# Fitting a nanobody to ribosomal protein uL23

The starting design is a 116-residue nanobody modelled against the large ribosomal subunit protein uL23 of Bacillus cereus. All structures and binding effects described here are computed, not measured.

Target sequence: MRDPRDIIKRPVITERSMEMMAEKKYTFDVDVKSNKTEVKDALEAIFGVKVEKVNIMNYKPKAKRVGRHAGFTSRRRKAIVKLTADSKEIEIFQGV

Starting nanobody: EVQLVESGGGLVQAGGSLRLSCAASGSISSVDSVGWYRQAPGKQRVVVASIENDGDIDYSNSVKGRFTISRDNAKNTVYLQMNSLKPEDTAVYYCWLLDDPFKPYWGQGTQVTVSS

Folding the sequences together gives this model.
């Protein structure tokens, strides 16, 4: 298994992702070459949680322009991960 | 350790504007994300706006078109321009910063009160 930190890059923090935490669902940016099994194993290794389901979403590169040069943003992959009911939570923000 | 200090809150009439600032004690140019959340008394925190490291910006539906998040990496400062304020925008506003993907930092908050 690849280093879990190479698979799970960062939590995605938006209004929607924070609302989903009430359903034990968490959203992460993940390595563009990762699969559901790698994401599950990495999260369980990093956080000690129990993953029930992983949904993968791919985002196309966006065109961007710098002077006369055209380019693209990096391809992004996100995972929505649901934890089992008996799993501990992932604490993205501690405190109130 | 990064310290964050919010400022710019206050009392304002509905329809008015405020600009919040969040000064960081260290560089913000390499952080994973920055943003603002707010919390009204007795309510859960709600994310208002965020900037990802790649520049993607997300806003809550309740503030789209009224609020603008920005950052000045040279000054290590994050801003929230709040226009067309409504009484329901009344809350303590906190900035956050993710320097480690799993270890966020946030400030003490700044109170925004919008009167009718």
């Amino acid at each position: 298994m690849r280093d879990p930190r190479d698979i799970i890059k960062r939590p995605v923090i938006t209004e929607r992702s924070m609302e989903m935490m009430a359903e034990k669902k968490y959203t992460f940016d993940v390595d563009v070459k990762s699969n559901k099994t790698e994401v599950k194993d990495a999260l369980e290794a990093i956080f000690g949680v129990k993953v029930e389901k992983v949904n993968i979403m791919n985002y196309k590169p966006k065109a961007k322009r710098v002077g006369r040069h055209a380019g693209f943003t990096s391809r992004r992959r996100k995972a929505i991960v649901k934890l089992t009911a008996d799993s501990k939570e992932i604490e993205i923000f501690q405190g109130v | 350790e990064v310290q964050l200090v919010e400022s710019g809150g206050g009392l304002v009439q509905a329809g008015g504007s405020l600009r919040l600032s969040c000064a960081a004690s260290g560089s913000i140019s390499s952080v994973d994300s920055v943003g603002w959340y707010r919390q009204a008394p007795g309510k859960q925190r709600v994310v208002v706006a965020s900037i990802e490291n790649d520049g993607d910006i997300d806003y809550s539906n309740s503030v789209k078109g009224r609020f603008t998040i920005s950052r000045d990496n040279a000054k290590n400062t994050v801003y929230l321009q709040m226009n067309s304020l409504k009484p329901e925008d009344t809350a303590v506003y906190y900035c956050w910063l993710l320097d480690d993907p799993f270890k966020p930092y946030w400030g003490q908050g700044t109170q925004v009160t919008v009167s009718s």

Residues are numbered sequentially along each chain, not by an antibody scheme. The binder's CDR3 loop lies against a largely nonpolar target surface that includes Ile8, Pro11, Ile13, Phe47 and Phe93. CDR1 touches target Arg10, while the acidic CDR2 faces target Asp29, Lys62 and Arg76. Framework residues reach target Thr14, Glu15 and Phe93.

## 1. P101G

Binder Pro101, in CDR3, rests against target Lys9 and Arg10. In the P101G variant, the predicted interaction is weakened. No reliable pose emerges. Glycine removes a contact surface and loosens the backbone, perhaps with nothing here to compensate.

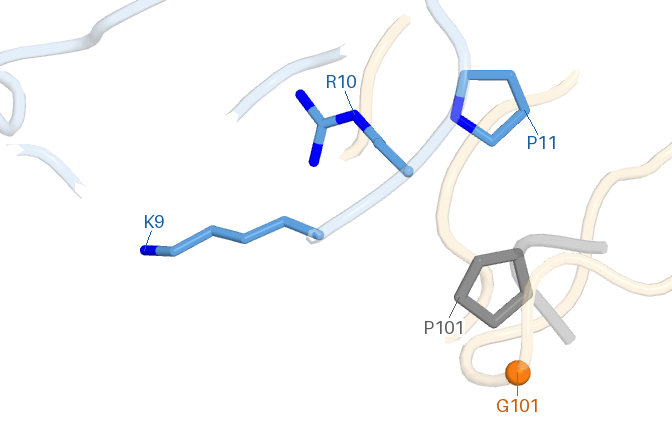
P101G, laid onto the earlier pose near target Lys9, Arg10 and Pro11, with the old side chain gray, the new one orange and target residues blue. Each close-up shows one of several predicted models, with close polar atoms joined by dashes; the text follows the consensus of the predictions, so the two can differ.

## 2. D54N

Binder Asp54, in CDR2, forms a salt bridge with target Arg76. If the binder takes on D54N, its predicted engagement is preserved. The neutral asparagine only grazes Arg76, suggesting that this bridge contributes little. The starting design stays.

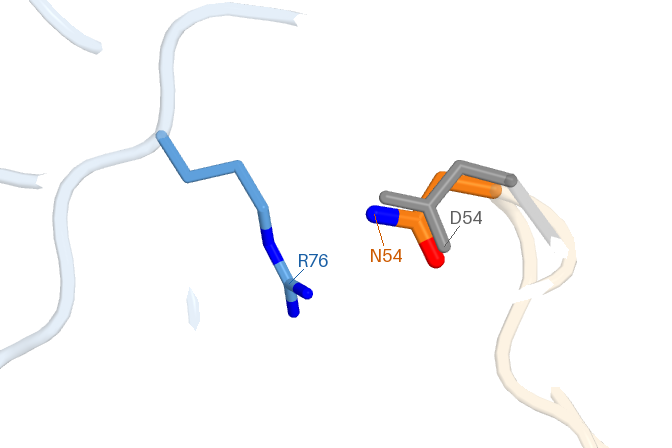
D54N beside target Arg76.

## 3. D58F

Binder Asp58, in CDR2, lies against target Thr14. Following D58F, the complex shows impaired predicted binding. Its pose is uncertain, but a large aromatic ring may fit poorly beside this small polar residue.

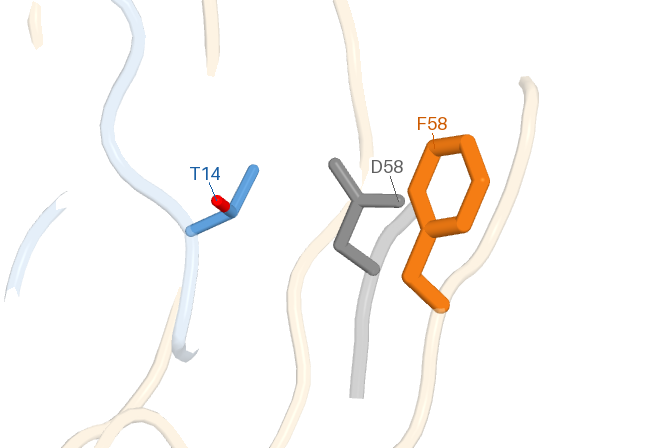
D58F beside target Thr14.

## 4. D54G+F102R

Binder Asp54 pairs with target Arg76, and Phe102 in CDR3 contacts target Arg5, Ile8 and Phe47. Adding D54G+F102R should make predicted binding no different. Gly54 brushes target Thr73, Arg102 lies against target Ile46 and Phe47, and binder Glu52 gains a bridge to target Lys78. Gains may offset losses, and neither mutation is kept.

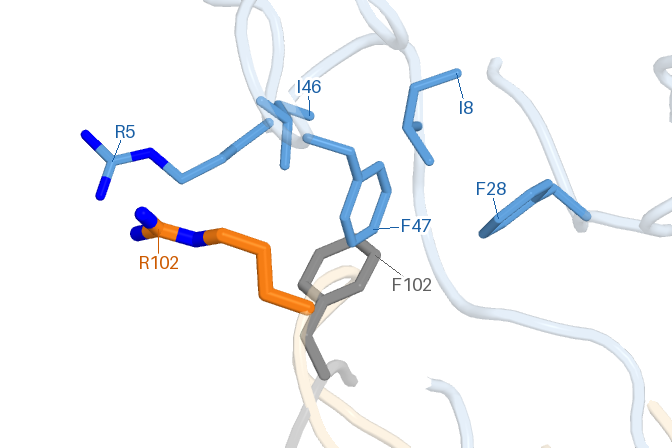
F102R among target Arg5, Ile8, Phe28, Ile46 and Phe47.

## 5. P101G+F102W

Binder Pro101 meets target Lys9 and Arg10, while Phe102 meets Arg5, Ile8 and Phe47. In the P101G+F102W variant, the predicted interaction is strengthened. Gly101 makes no lasting contact, but Trp102 spreads across target Ile8, Lys9, Arg10, Pro11, Ile46 and Phe47. Since P101G alone fares worse, the broad indole ring probably drives the gain, though glycine may help it settle. This becomes the best design so far.

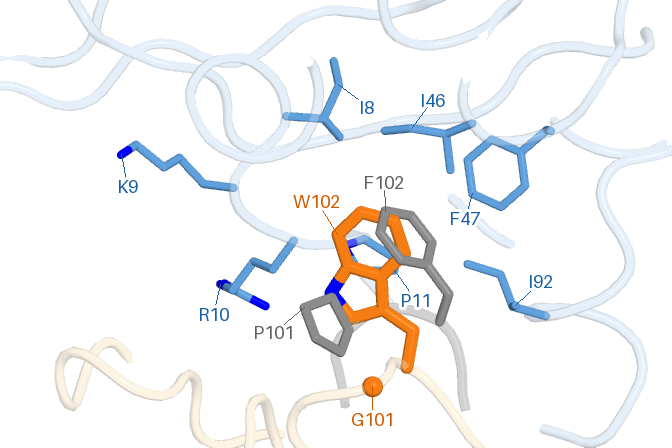
P101G+F102W near target Ile8 through Pro11, Ile46, Phe47 and Ile92.

## 6. P104M

Binder Pro104, in CDR3, now only skims target Ile92. With P104M, engagement is predicted to be enhanced. Methionine reaches target Ile13, Ile92 and Val96, and binder Val47 picks up target Met18. A long, flexible side chain plausibly fills nonpolar space that proline cannot. The mutation is kept.

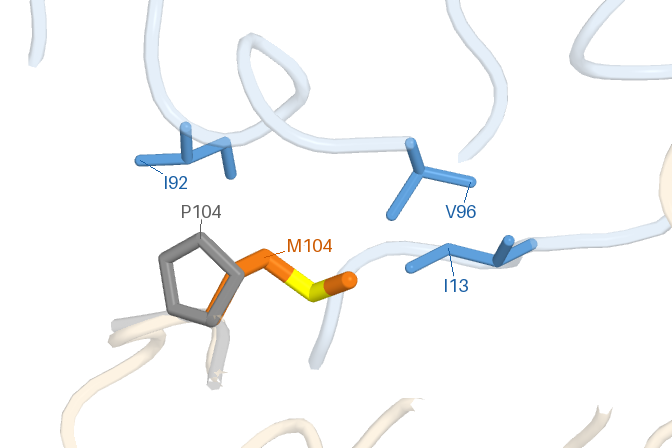
P104M among target Ile13, Ile92 and Val96.

## 7. N53R+D58L+W96L+W102Y

Binder Asn53 touches target Arg10, Asp58 touches Thr14, Trp96 touches Ile13, and Trp102 covers the patch around Ile8 and Phe47. Following these four mutations, the complex shows greatly impaired predicted binding. There is no dependable pose. Shrinking both tryptophans may cost packing, and Arg53 may repel target Arg10, but the effects cannot be separated.

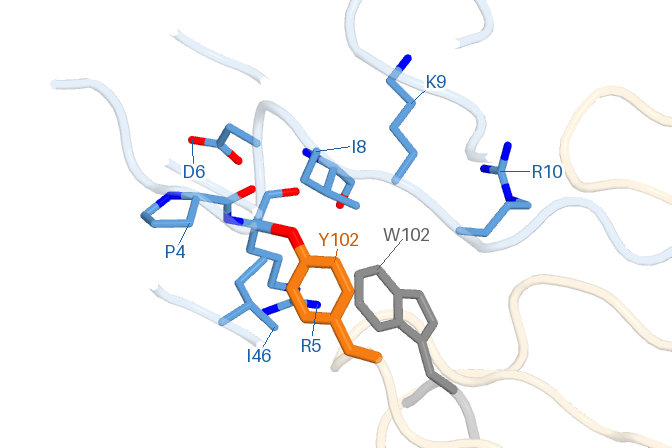
W102Y near target Arg5, Ile8, Lys9, Arg10 and Ile46.

## 8. S50D+D54Y

In CDR2, binder Ser50 lightly touches target Ile13 and Thr14, and Asp54 pairs with target Arg76. Adding S50D+D54Y is expected to make binding much weaker. The binder finds no clear placement. Position 54 has tolerated other changes, so a charge beside Ile13 is suspect, although tyrosine's bulk could also matter.

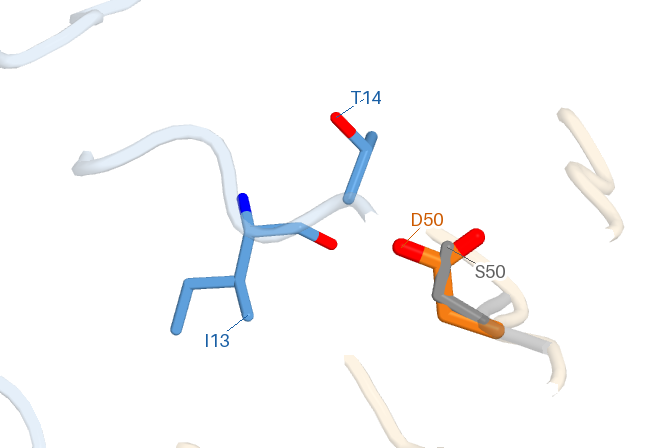
S50D beside target Ile13 and Thr14.

## 9. E52S+D54G+W102F+M104F

Binder Glu52 and Asp54 both bridge to target Arg76, with Glu52 also close to the like-charged target Asp29. Binder Trp102 covers the Ile8–Phe47 patch, and Met104 contacts target Ile13, Ile92 and Val96. In this variant, the predicted interaction is weakened. Ser52 and Gly54 lose contact, Phe102 retains most of its patch, and Phe104 keeps only Ile13. Binder Ser60 also loses its hydrogen bond to target Glu15. Any of these losses could contribute.

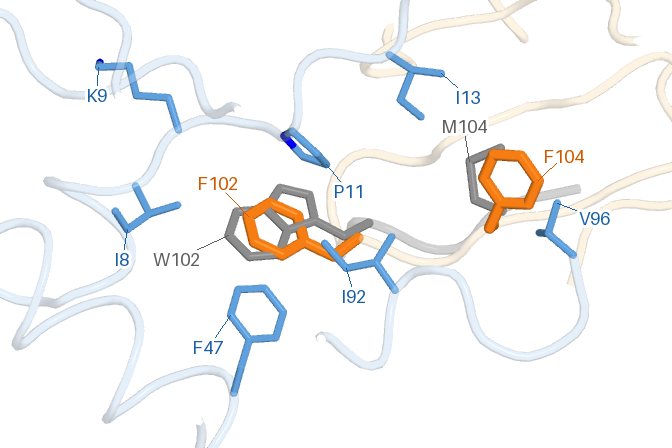
W102F+M104F near target Ile8, Pro11, Ile13, Phe47, Ile92 and Val96.

## 10. E52R

Binder Glu52 is attracted to target Arg76 but sits near the negative Asp29. If the binder takes on E52R, the model suggests enhanced engagement. Arg52 forms a salt bridge with target Asp29 and lies against Arg10 despite their shared charge. Binder Asp32 gains a bridge to that arginine, while Asp54 loses its bridge to target Arg76. Turning repulsion into attraction at Asp29 probably outweighs the losses, and E52R is carried forward.

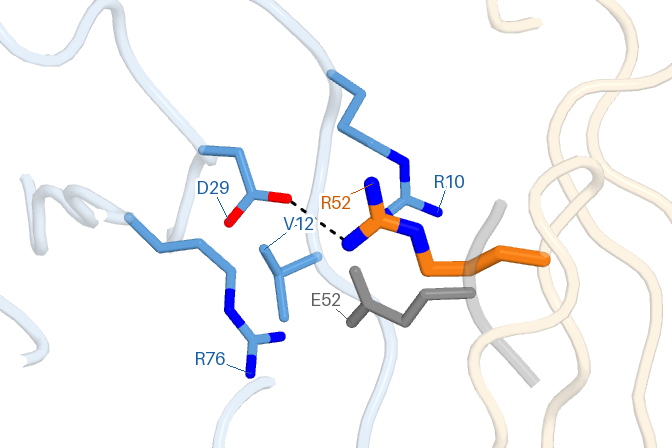
E52R among target Arg10, Val12, Asp29 and Arg76.

## 11. D58T

Binder Asp58 still rests on target Thr14. Following D58T, the complex shows essentially unchanged predicted binding. Threonine makes only slight contact with Thr14, so the charge seems dispensable when the side chain stays small. The best design so far keeps Asp58.

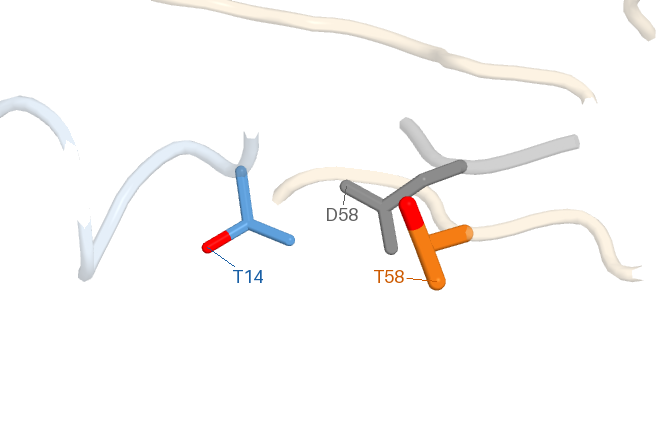
D58T beside target Thr14.

## 12. S50P+R52K+L98F+M104L

Binder Ser50 grazes target Ile13, and Arg52 contacts Asp29 and Arg10. In CDR3, Leu98 meets target Pro11 and Ile13, while Met104 meets Ile13 and Val96. Adding these mutations should make predicted binding far weaker. No trustworthy pose results. Proline may distort the backbone, or the other changes may spoil the fit around Ile13 and Asp29.

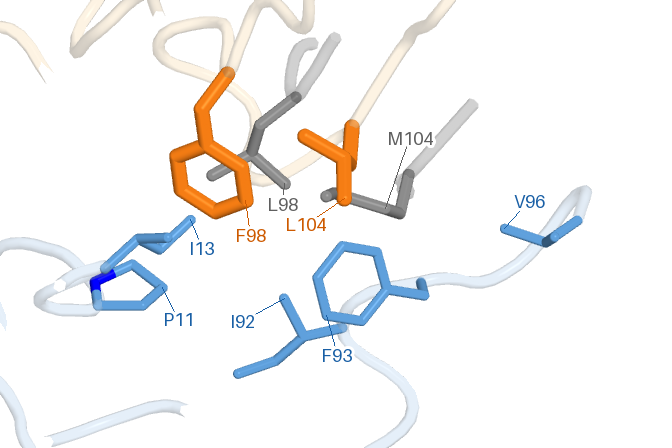
L98F+M104L near target Pro11, Ile13, Ile92, Phe93 and Val96.

## 13. W102V

Binder Trp102 contacts target Ile8, Arg10, Pro11, Phe47 and Ile92. In the W102V variant, the predicted interaction is severely weakened. The pose becomes uncertain. Valine is nonpolar but probably too short to span this patch, so reach appears to matter.

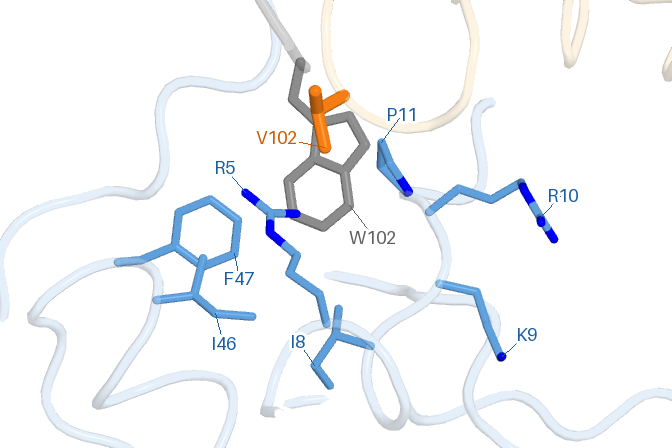
W102V near target Arg5, Ile8 through Pro11, Ile46 and Phe47.

## 14. D32Y+S50Y+R52Q+D56V

Binder Asp32, Arg52 and Asp56 form salt bridges with target Arg10, Asp29 and Arg76, respectively, and Ser50 skims target Ile13. With all four mutations, engagement is predicted to be greatly impaired. No convincing arrangement emerges. Losing the charge pairs while adding bulk is a plausible cause, with no single culprit identifiable.

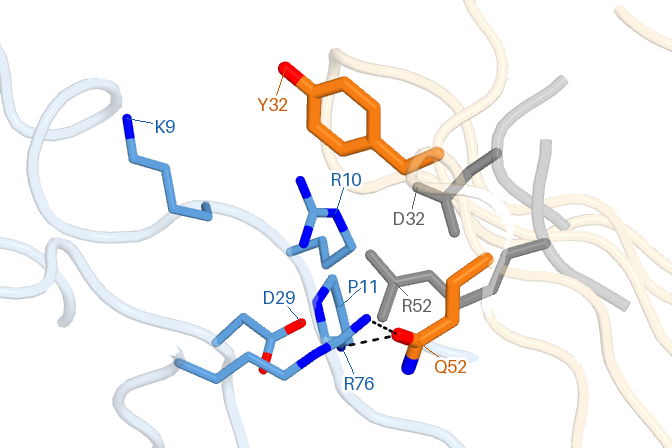
D32Y+R52Q near target Arg10, Asp29 and Arg76.

## 15. S33W

Binder Ser33, in CDR1, just reaches target Arg10. Following S33W, the complex shows sharply impaired predicted binding. Tryptophan does contact target Arg10, Val12 and Ile13, but binder Arg45 loses its backbone hydrogen bonds to target Gly95 and Val96. The ring may shift the binder, trading one part of the interface for another.

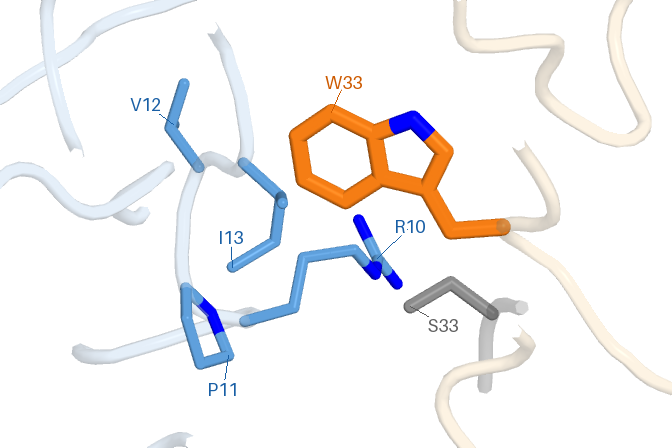
S33W beside target Arg10, Pro11, Val12 and Ile13.

## 16. D32Y+D56N+D58N+W102F

Binder Asp32 pairs with target Arg10, Asp56 pairs with Arg76, Asp58 touches Thr14, and Trp102 covers the Ile8–Phe47 patch. Adding these mutations is expected to make binding much weaker. The placement is unresolved. Lost salt bridges and a smaller ring may both contribute. D32Y also appears in design 14, but is never tested alone.

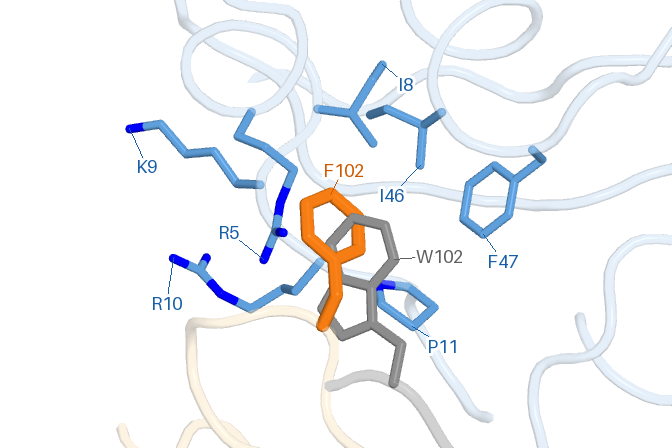
W102F near target Arg5, Ile8 through Pro11, Ile46 and Phe47.

## 17. S30G+D54N+D58T+W96Y

Binder Ser30 and Asp54 have no persistent target contact, while Asp58 touches target Thr14 and Trp96 touches Ile13. In this variant, the predicted interaction is strengthened. Gly30, Asn54 and Thr58 make no lasting contact. Tyr96 keeps target Ile13, which binder Tyr37 and Val47 now also reach. The smaller ring may let the framework close in, but no design isolates it. All four mutations are kept.

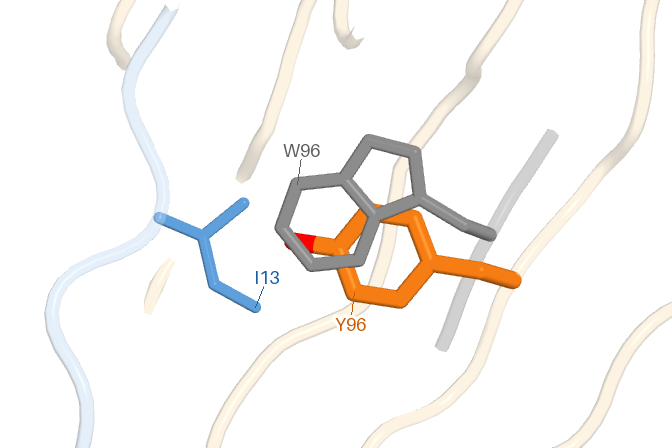
W96Y beside target Ile13.

## 18. V34M

Binder Val34, in CDR1, makes no steady contact with the target. If the binder takes on V34M, its predicted engagement is enhanced. Methionine makes none either, so direct contact does not explain the gain. Binder Val47, Thr58 and Met104 pick up target Glu15, Thr14 and Ile13, respectively, perhaps through altered packing inside the nanobody. V34M is kept.

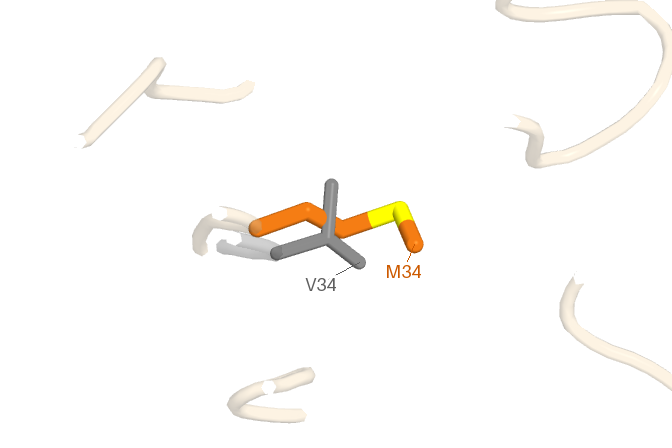
V34M, with no target residue close enough to be drawn.

## What this target wants

Design 18 is the best overall, with a confidently modelled interface and far better predicted binding than the start. It carries S30G+V34M+E52R+D54N+D58T+W96Y+P101G+F102W+P104M.

Final nanobody: EVQLVESGGGLVQAGGSLRLSCAASGSISGVDSMGWYRQAPGKQRVVVASIRNNGDITYSNSVKGRFTISRDNAKNTVYLQMNSLKPEDTAVYYCYLLDDGWKMYWGQGTQVTVSS

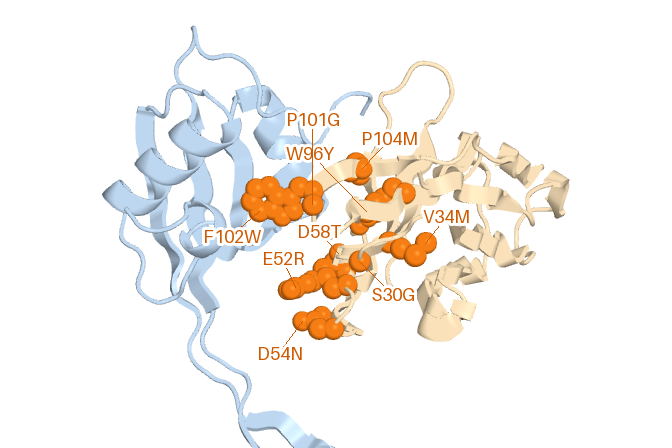
The final complex, with the target pale blue, the binder pale orange and side chains that differ from the start as orange spheres.

The predictions favor a broad side chain at binder position 102, with tryptophan the best tried, spanning target Ile8 through Pro11, Ile46 and Phe47. They also favor flexible, nonpolar methionine at 104. In the final model it surrounds target Ile13 together with binder Tyr37, Val47 and Tyr96, while Leu98 covers target Pro11.

Among the charged positions, the predictions favor arginine at binder position 52, opposite target Asp29, and are consistent with keeping Asp32 opposite target Arg10. The charges at binder positions 54 and 58 appear dispensable, and methionine at 34 seems to help indirectly.

They disfavor a short side chain at 102, bulky rings at 33 or 58, and glycine at 101 as a lone change beside Phe102. Replacing Ser50 also fares badly, though it is only tried alongside other mutations.